The site on this putative GNAT family N-acyltransferase from Bacillaceae posed a problem of mixed chemistry. Leucines and aromatic rings lay beside a glutamate, an asparagine and a lysine, so a binder had to cover greasy surface while accommodating polar groups. All structures and binding effects described here were computed, not measured.

Target sequence: MIVKWAANDSIRDDAHRVRELVFIEEQNVPRSLEMDAFDAVALHAVCYLEGQAVGAVRFRETTNNVGKVERLCVLSTHRGYGIGKHLMHAIEKLATLNQLSAVQLNAQSHALPFYEKLGYEAVSEPFMEANMPHVTMLKKL

Starting minibinder, 90 residues: DTLSLEELKSLFFEALERYIRAYNSGGGDPSERSRLLRAIASYAREIKSKSDDEAFESFQKAAFKKARKESRGNPNYWKLSAILLNLFDQ

This is the structural model for those sequences.
Amino acid sequence: MIVKWAANDSIRDDAHRVRELVFIEEQNVPRSLEMDAFDAVALHAVCYLEGQAVGAVRFRETTNNVGKVERLCVLSTHRGYGIGKHLMHAIEKLATLNQLSAVQLNAQSHALPFYEKLGYEAVSEPFMEANMPHVTMLKKL
Amino acid sequence: DTLSLEELKSLFFEALERYIRAYNSGGGDPSERSRLLRAIASYAREIKSKSDDEAFESFQKAAFKKARKESRGNPNYWKLSAILLNLFDQ
């Protein structure tokens, strides 16, 4: 498993392709909600297995020296092999080397155990987004 | 005849500073940017070979601190940060 950051258009296009397969095609999220203006300014990462893009995540810095993780996804055929964990570890390495204070994300409620195992803690009440309950989670670095 | 760790770090930061300046100014000569990236990667590999994990992590943090300071206000900083991380992982 190899994680590559989108330093060029090819890796960014691969990130968008994985998101399209997971969020748009599998989960039926409308394209107008899945693709947004942050895609142009955010940093994208892709996990490759034997040359195939199998996972993606989006990262950006918010105010107060906090990194925000968005759009974490893994192809349905490749779930259960630690790809999501590997992507989160790559994010945390970049954030730590840049001395960010924390990493934050909005987790779907069913994903709370995944992020809790990685050391994230819920810091909000549940809220609805895209007709699904979410919770904001934070990991201090 | 081989470079010391201190000499390698000095060469690394000189090349890094030139690369960051070119990156922040919108590019300059593509051949020169590629040459600087290859030099930076080569110095980083030698520094890694002469460092334990803690020392190398401290060196990496110093490199990112310099890049972040010299790119303050540049919306493309995180792409630069990713380029540097990829070089360290080679």

The binder met the target with its third and fourth helices. A script chose the edits, and each step was applied to the running best, initially the starting design. Target residues are labelled as such; all others belong to the binder.

Step 1, p.Lys61Pro/p.Ile83Leu, changed a helix 3 lysine resting on target Leu97 and a helix 4 isoleucine grazing target Ala7. It scored far below the running best. Pro61 still met target Leu97 and Leu83 settled against target Ala7, but Gln60 left target Leu97 and Phe64 left target Asn98. Proline, lacking a backbone NH, may have distorted the helix.

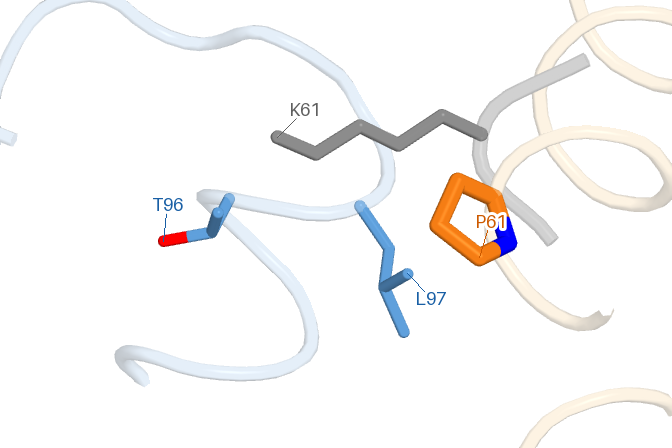
The edit p.Lys61Pro is shown with the old side chain gray, the new one orange, and target Thr96 and Leu97 blue. Here and below, any dashes link polar atoms that lie close in one sampled model; the discussion ignores those that don't recur across predictions.

Step 2 was p.Phe64His/p.Trp78Ile. Phe64 lay against target Leu97 and Asn98, while Trp78 in helix 4 touched target Leu43, Phe59, Leu94, Asn98 and Leu100 and hydrogen-bonded to target Glu61. Predicted affinity decreased. His64 kept only target Leu97, Ile78 reached only target Leu43, Leu94 and Asn98, and Arg68 lost its polar contacts. The smaller side chains probably covered too little surface.

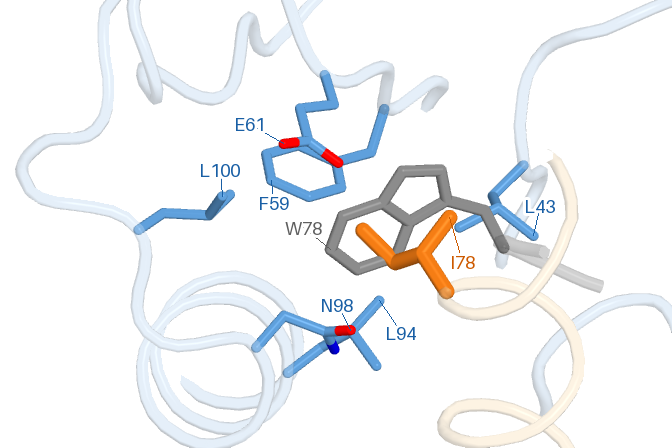
Target Leu43, Phe59, Glu61 and Leu94 appear around p.Trp78Ile.

Step 3, p.Arg68His/p.Lys79Glu, replaced a helix 3 arginine that formed a salt bridge with target Glu61 and a hydrogen bond with target Asn65, plus a lysine skimming target Ala40 and Leu43. The design ranked far lower. His68 found no lasting partner, Glu79 merely brushed target Ala7, and Trp78 lost its hydrogen bond. Histidine, short and mostly neutral, was likely a poor match for the target's carboxylate.

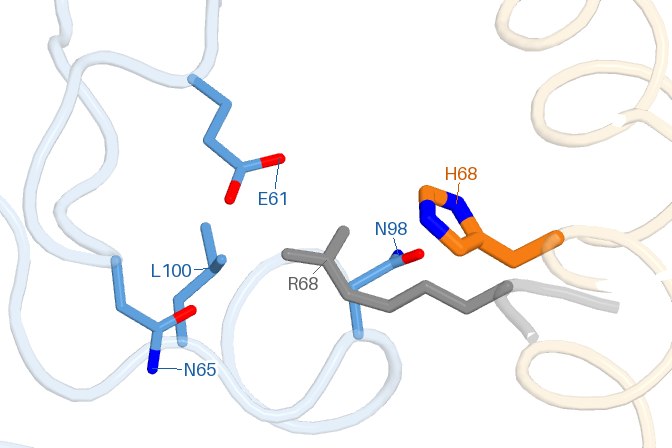
The edit p.Arg68His is drawn with target Glu61 and Asn65.

In step 4, p.Glu57Ala/p.Ser81Asp altered a glutamate at the fringe of target Thr96 and Leu97 and a helix 4 serine hydrogen-bonded to target Asn98. The modelled interface deteriorated sharply. The binder shifted, with Ala57 grazing target Leu97 and Asp81 against target Leu43, close to target Glu61. Repulsion between the carboxylates was a plausible cause.

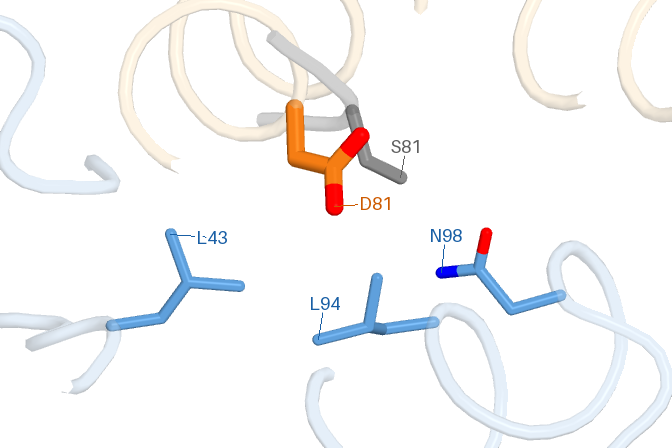
Target Leu43, Leu94 and Asn98 accompany p.Ser81Asp.

Step 5, p.Arg68Trp/p.Ser81Leu, exchanged the polar partners of target Glu61, Asn65 and Asn98 for hydrophobic residues. The predicted effect was strongly negative. Both newcomers only skimmed target Asn98, and Tyr77 and Trp78 lost their hydrogen bonds. The added bulk apparently offered little packing in return for the polar contacts.

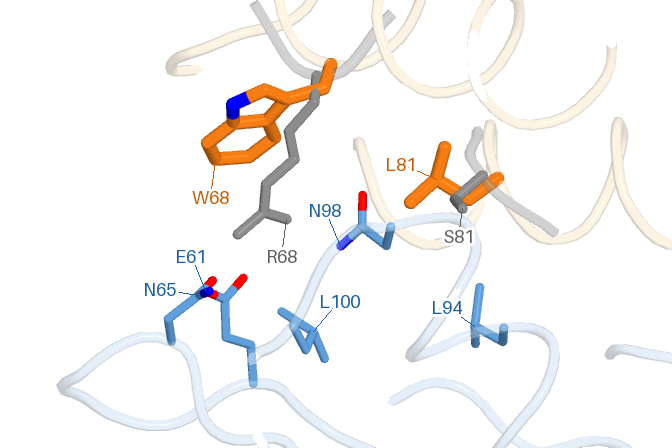
The pair p.Arg68Trp/p.Ser81Leu appears with target Glu61, Asn65 and Asn98.

Step 6 introduced p.Lys65Phe/p.Ser81His, where the lysine had brushed target Gln99 and the serine had bonded to target Asn98. It scored below the running best. Phe65 made no persistent contact. His81 kept the hydrogen bond, but Tyr77 lost its own bond to target Asn98 and Phe64 lost its packing there, suggesting crowding by the imidazole.

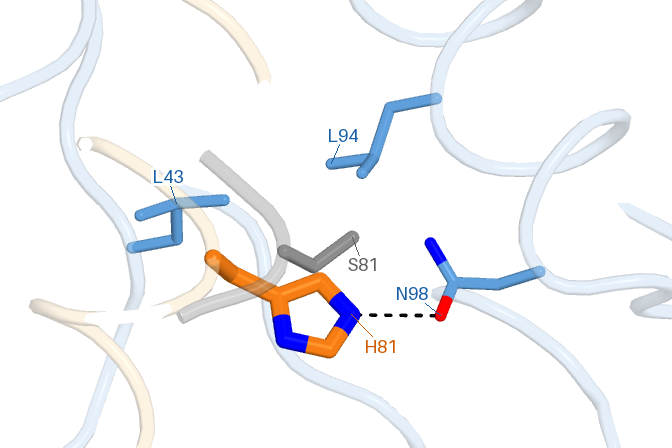
The edit p.Ser81His is shown beside target Leu43, Leu94 and Asn98.

Step 7, p.Lys61His/p.Phe64Ile, changed two residues lying on target Leu97, the phenylalanine also reaching target Asn98. Predicted affinity decreased greatly. Both replacements still met the leucine, but Ile64 missed target Asn98 and Arg68 released target Asn65. A beta-branched side chain may have been a poor substitute for a flat ring on this helix.

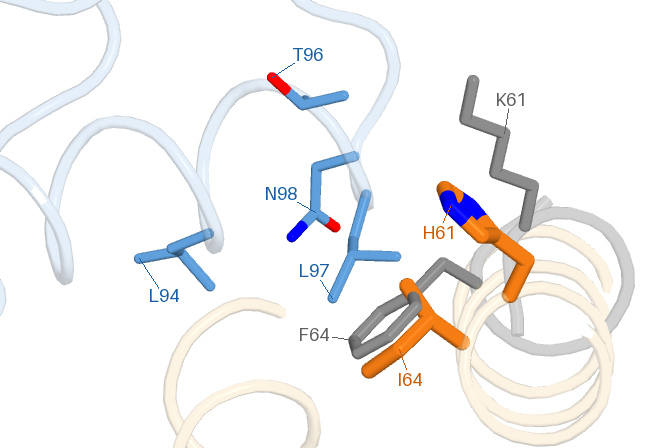
Target Leu97 and Asn98 are drawn with p.Lys61His/p.Phe64Ile.

Step 8 was p.Glu57Phe/p.Arg68His. The glutamate had scarcely reached target Thr96 and Leu97, whereas the arginine engaged target Glu61 and Asn65. The design ranked lower. Phe57 settled on target Leu97, seemingly displacing Gln60 and Lys61, and His68 again lacked a stable partner. The new packing probably could not repay those losses.

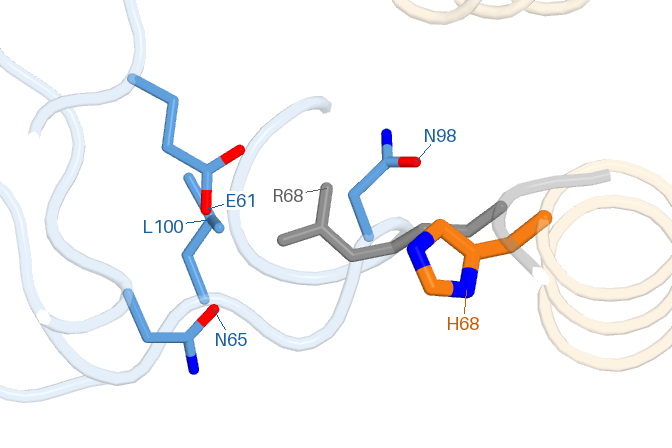
The edit p.Arg68His appears with target Glu61, Asn65, Asn98 and Leu100.

In step 9, p.Leu85Val/p.Asp89Leu replaced a helix 4 leucine nestled against target Trp5, Lys93 and Leu94, and an aspartate salt-bridged to that lysine. The modelled interface deteriorated. Val85 retained target Trp5 and Leu94, while Leu89 touched nothing consistently. Giving up both packing and charge pairing at target Lys93 was the likely cost.

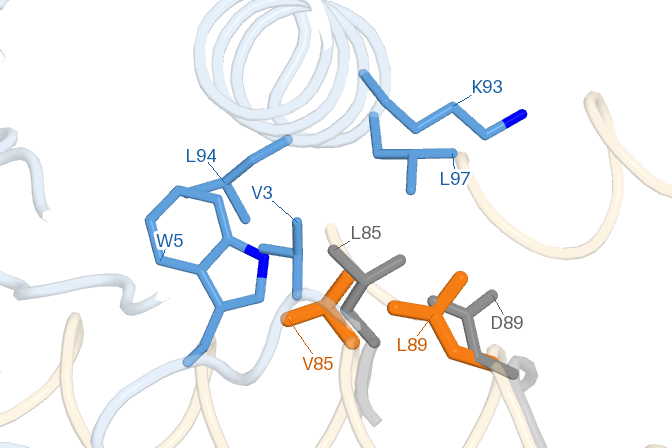
Target Trp5, Lys93 and Leu94 accompany p.Leu85Val/p.Asp89Leu.

Step 10, p.Phe64Ile/p.Ala82Phe, removed the ring beside target Leu97 and Asn98 and enlarged an alanine seated on target Trp5 and Leu43. It scored far below the running best. The binder could not be placed reliably, leaving no contacts to interpret. A rigid ring at position 82 may not have fitted, although Ile64 had also featured in the large drop at step 7.

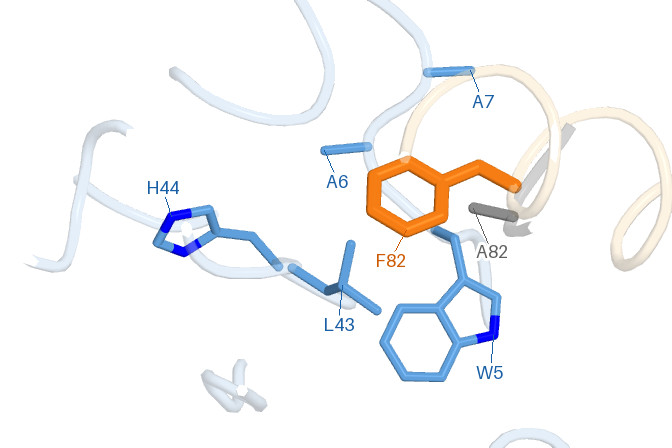
The edit p.Ala82Phe is drawn with target Trp5, Ala7 and Leu43.

Step 11, p.Ser81Ala/p.Ala82Met, altered the serine bonded to target Asn98 and the alanine on target Trp5 and Leu43. The predicted effect was negative. Ala81 only grazed target Leu94 and Asn98, Met82 added target Ala6 to the old contacts, and Arg68 let go of target Asn65. Methionine may have been too bulky here, but the two edits were not separated.

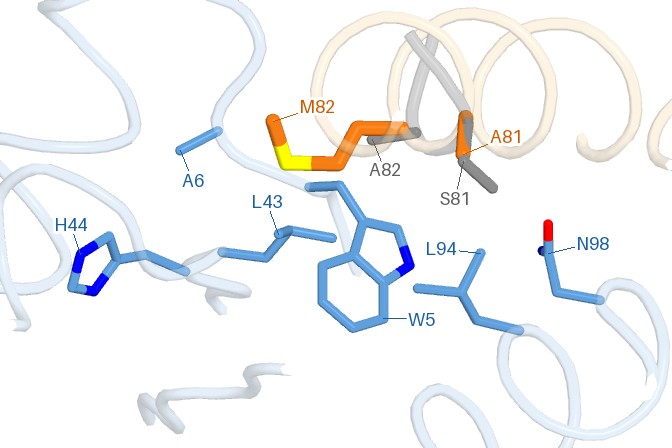
The pair p.Ser81Ala/p.Ala82Met appears with target Trp5, Ala6, Leu43 and Asn98.

In step 12, p.Lys61Glu/p.Trp78Glu put acids in place of the lysine on target Leu97 and the tryptophan spanning the patch around target Leu43, Phe59 and Leu94. Predicted affinity decreased steeply, and no trustworthy binding arrangement emerged. A carboxylate at position 78 would presumably have been costly to bury among hydrophobic groups and next to target Glu61.

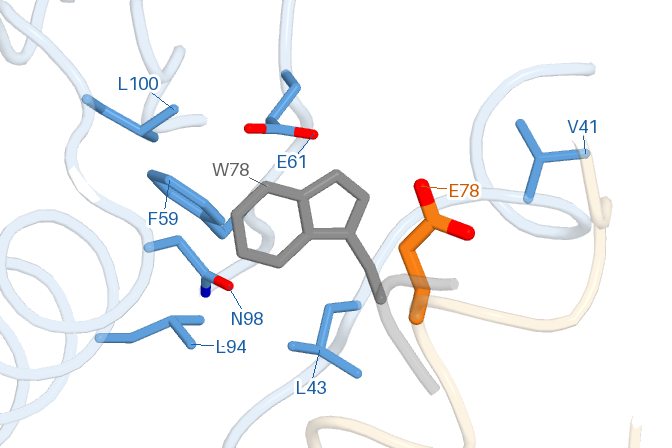
Target Leu43, Phe59, Glu61 and Leu94 are shown around p.Trp78Glu.

Step 13 was p.Phe64Leu/p.Leu85Glu, at the ring touching target Leu97 and Asn98 and the leucine touching target Trp5, Lys93 and Leu94. The design ranked much lower. Glu85 kept those neighbours and gained a salt bridge to target Lys93, while Leu64 held only target Leu97. Partial burial of a charge, loss of the ring, or both probably outweighed the new ion pair.

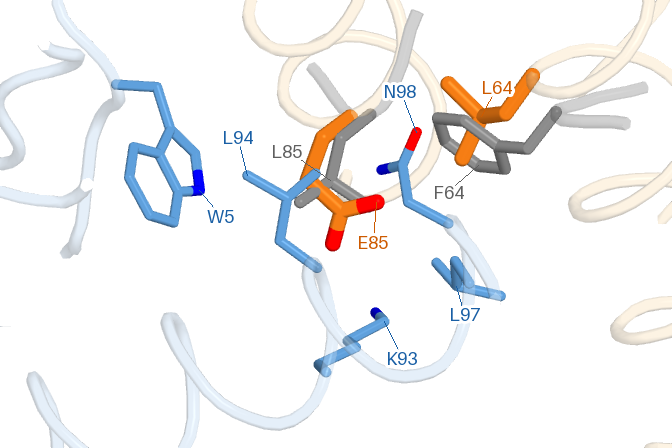
The pair p.Phe64Leu/p.Leu85Glu is drawn with target Trp5, Lys93 and Leu97.

Step 14, p.Gln60Asn/p.Lys79Leu, shortened a glutamine resting on target Leu97 and replaced the lysine skimming target Ala40 and Leu43. The modelled interface deteriorated badly. Leu79 met target Ala7, but Asn60 hardly reached target Leu97, Lys61 left it, and Phe64 left target Asn98. Helix 3 appeared to have loosened against the target.

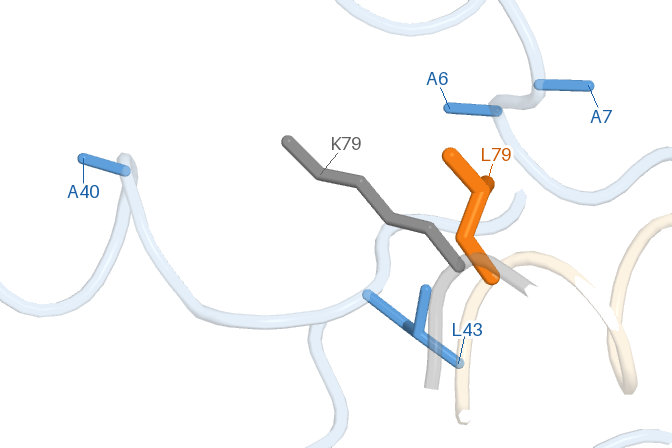
Target Ala7, Ala40 and Leu43 accompany p.Lys79Leu.

Step 15, p.Phe64Tyr/p.Tyr77Phe, added a hydroxyl to the ring on target Leu97 and Asn98 and took one from the tyrosine hydrogen-bonded to that asparagine. The predicted effect was strongly negative. Tyr64 preserved the old contacts, but Phe77 only brushed target Asn98, and Trp78 lost its bond to target Glu61 and its contact with target Leu100. The Tyr77 hydroxyl may have helped seat helix 4, though a penalty from Tyr64 was also possible.

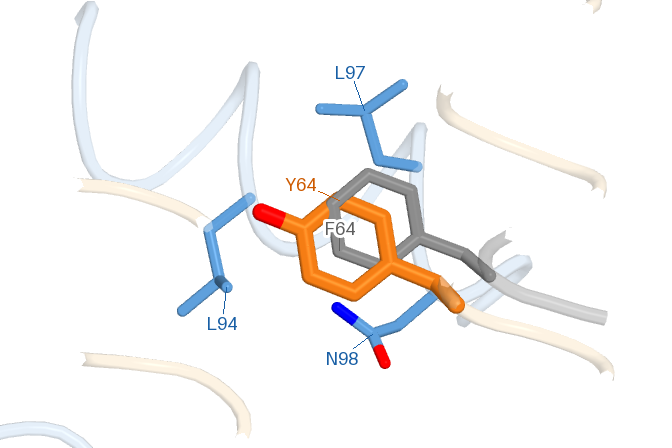
The edit p.Phe64Tyr appears beside target Leu94, Leu97 and Asn98.

In step 16, p.Lys65Glu/p.Ser81Asn changed the lysine grazing target Gln99 and the serine bonded to target Asn98. It scored below the running best. Both replacements kept those contacts, yet Tyr77 no longer lay against target Asn98, and Arg68 and Trp78 lost hydrogen bonds. The larger amide perhaps disturbed its neighbours.

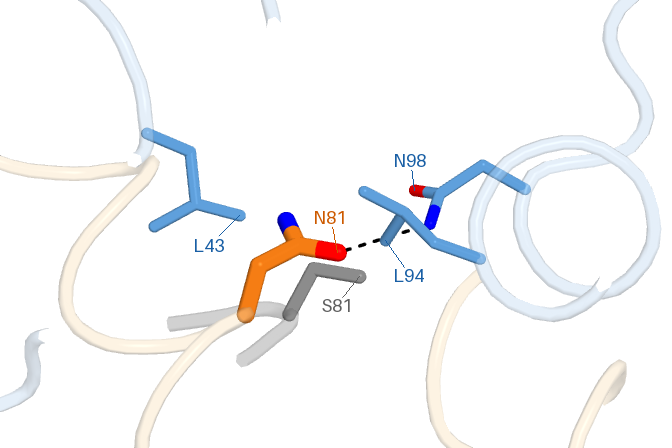
Target Leu43, Leu94 and Asn98 are drawn with p.Ser81Asn.

Step 17, p.Leu37His/p.Leu85Met, changed a helix 2 leucine with no lasting target contact and the leucine on target Trp5, Lys93 and Leu94. Predicted affinity increased, and both edits passed into the running best. Met85 kept the old partners and extended to target Leu97, while His37 remained unengaged. Lys61 gained target Thr96 and Ala82 gained target Ala7, though Arg68 and Trp78 lost hydrogen bonds. The longer, flexible methionine plausibly filled the hydrophobic surface better, but an indirect contribution from His37 could not be excluded.

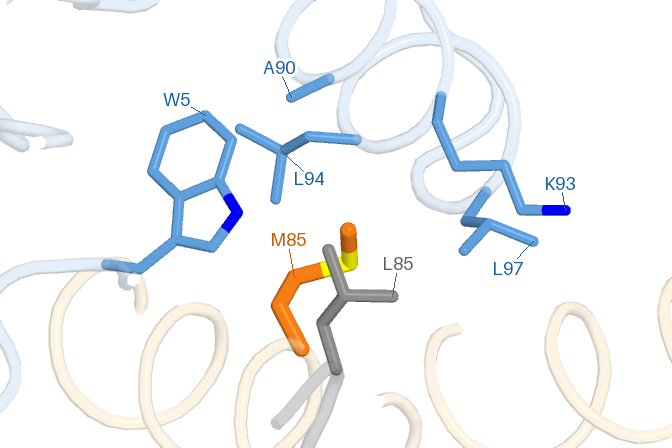
The edit p.Leu85Met is shown with target Trp5, Lys93, Leu94 and Leu97.

Step 18 applied p.Leu11Lys/p.Ser81Ala to that new running best, changing a helix 1 leucine without a stable target partner and the serine bonded to target Asn98. The design ranked higher, and both edits were kept. Neither new residue touched the target consistently, while Arg68 came to lie against target Asn98. These contacts did not clearly explain the gain; alanine's small size and preference for helices may have helped, as may Lys11.

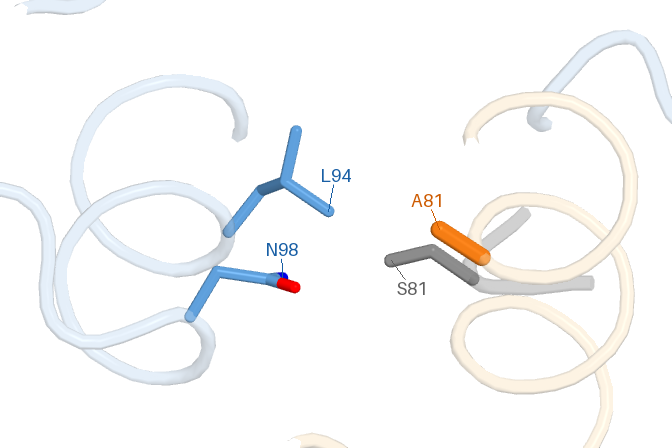
Target Leu94 and Asn98 appear beside p.Ser81Ala.

The overall best design carried p.Leu11Lys/p.Leu37His/p.Ser81Ala/p.Leu85Met. It scored far above the start, and its interface was predicted with confidence.

Final sequence: DTLSLEELKSKFFEALERYIRAYNSGGGDPSERSRLHRAIASYAREIKSKSDDEAFESFQKAAFKKARKESRGNPNYWKLAAILMNLFDQ

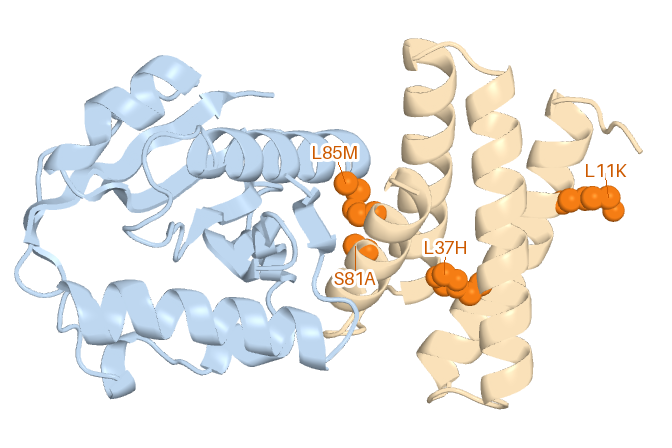
The whole final complex is shown with the target pale blue, the binder pale orange, and side chains differing from the start as orange spheres.

Because edits came in pairs, the preferences at single positions remained inferences. On helix 4, the predictions favored a broad aromatic, Trp78, across target Leu43, Phe59 and Leu94; a small Ala82 against target Trp5 and Ala7; and a flexible hydrophobe, Met85, over target Trp5, Leu94 and Leu97. On helix 3, they favored Gln60, Lys61 and the Phe64 ring gathered around target Leu97.

The favored polar contacts were the Arg68 salt bridge to target Glu61 and the Tyr77 hydrogen bond to target Asn98. At position 81, smallness seemed to matter more than hydrogen bonding: every design with a larger residue ranked lower, while alanine accompanied a gain in one setting and a loss beside Met82. The bond from Asn86 to the backbone of target Trp5 appeared in higher- and lower-ranked designs alike, so it was no guide. The predictions argued against acids at positions 78, 81 and 85, bulk at 81 and 82, proline in helix 3, and trading away the reach of Gln60, Phe64 or Arg68 for extra packing at the rim.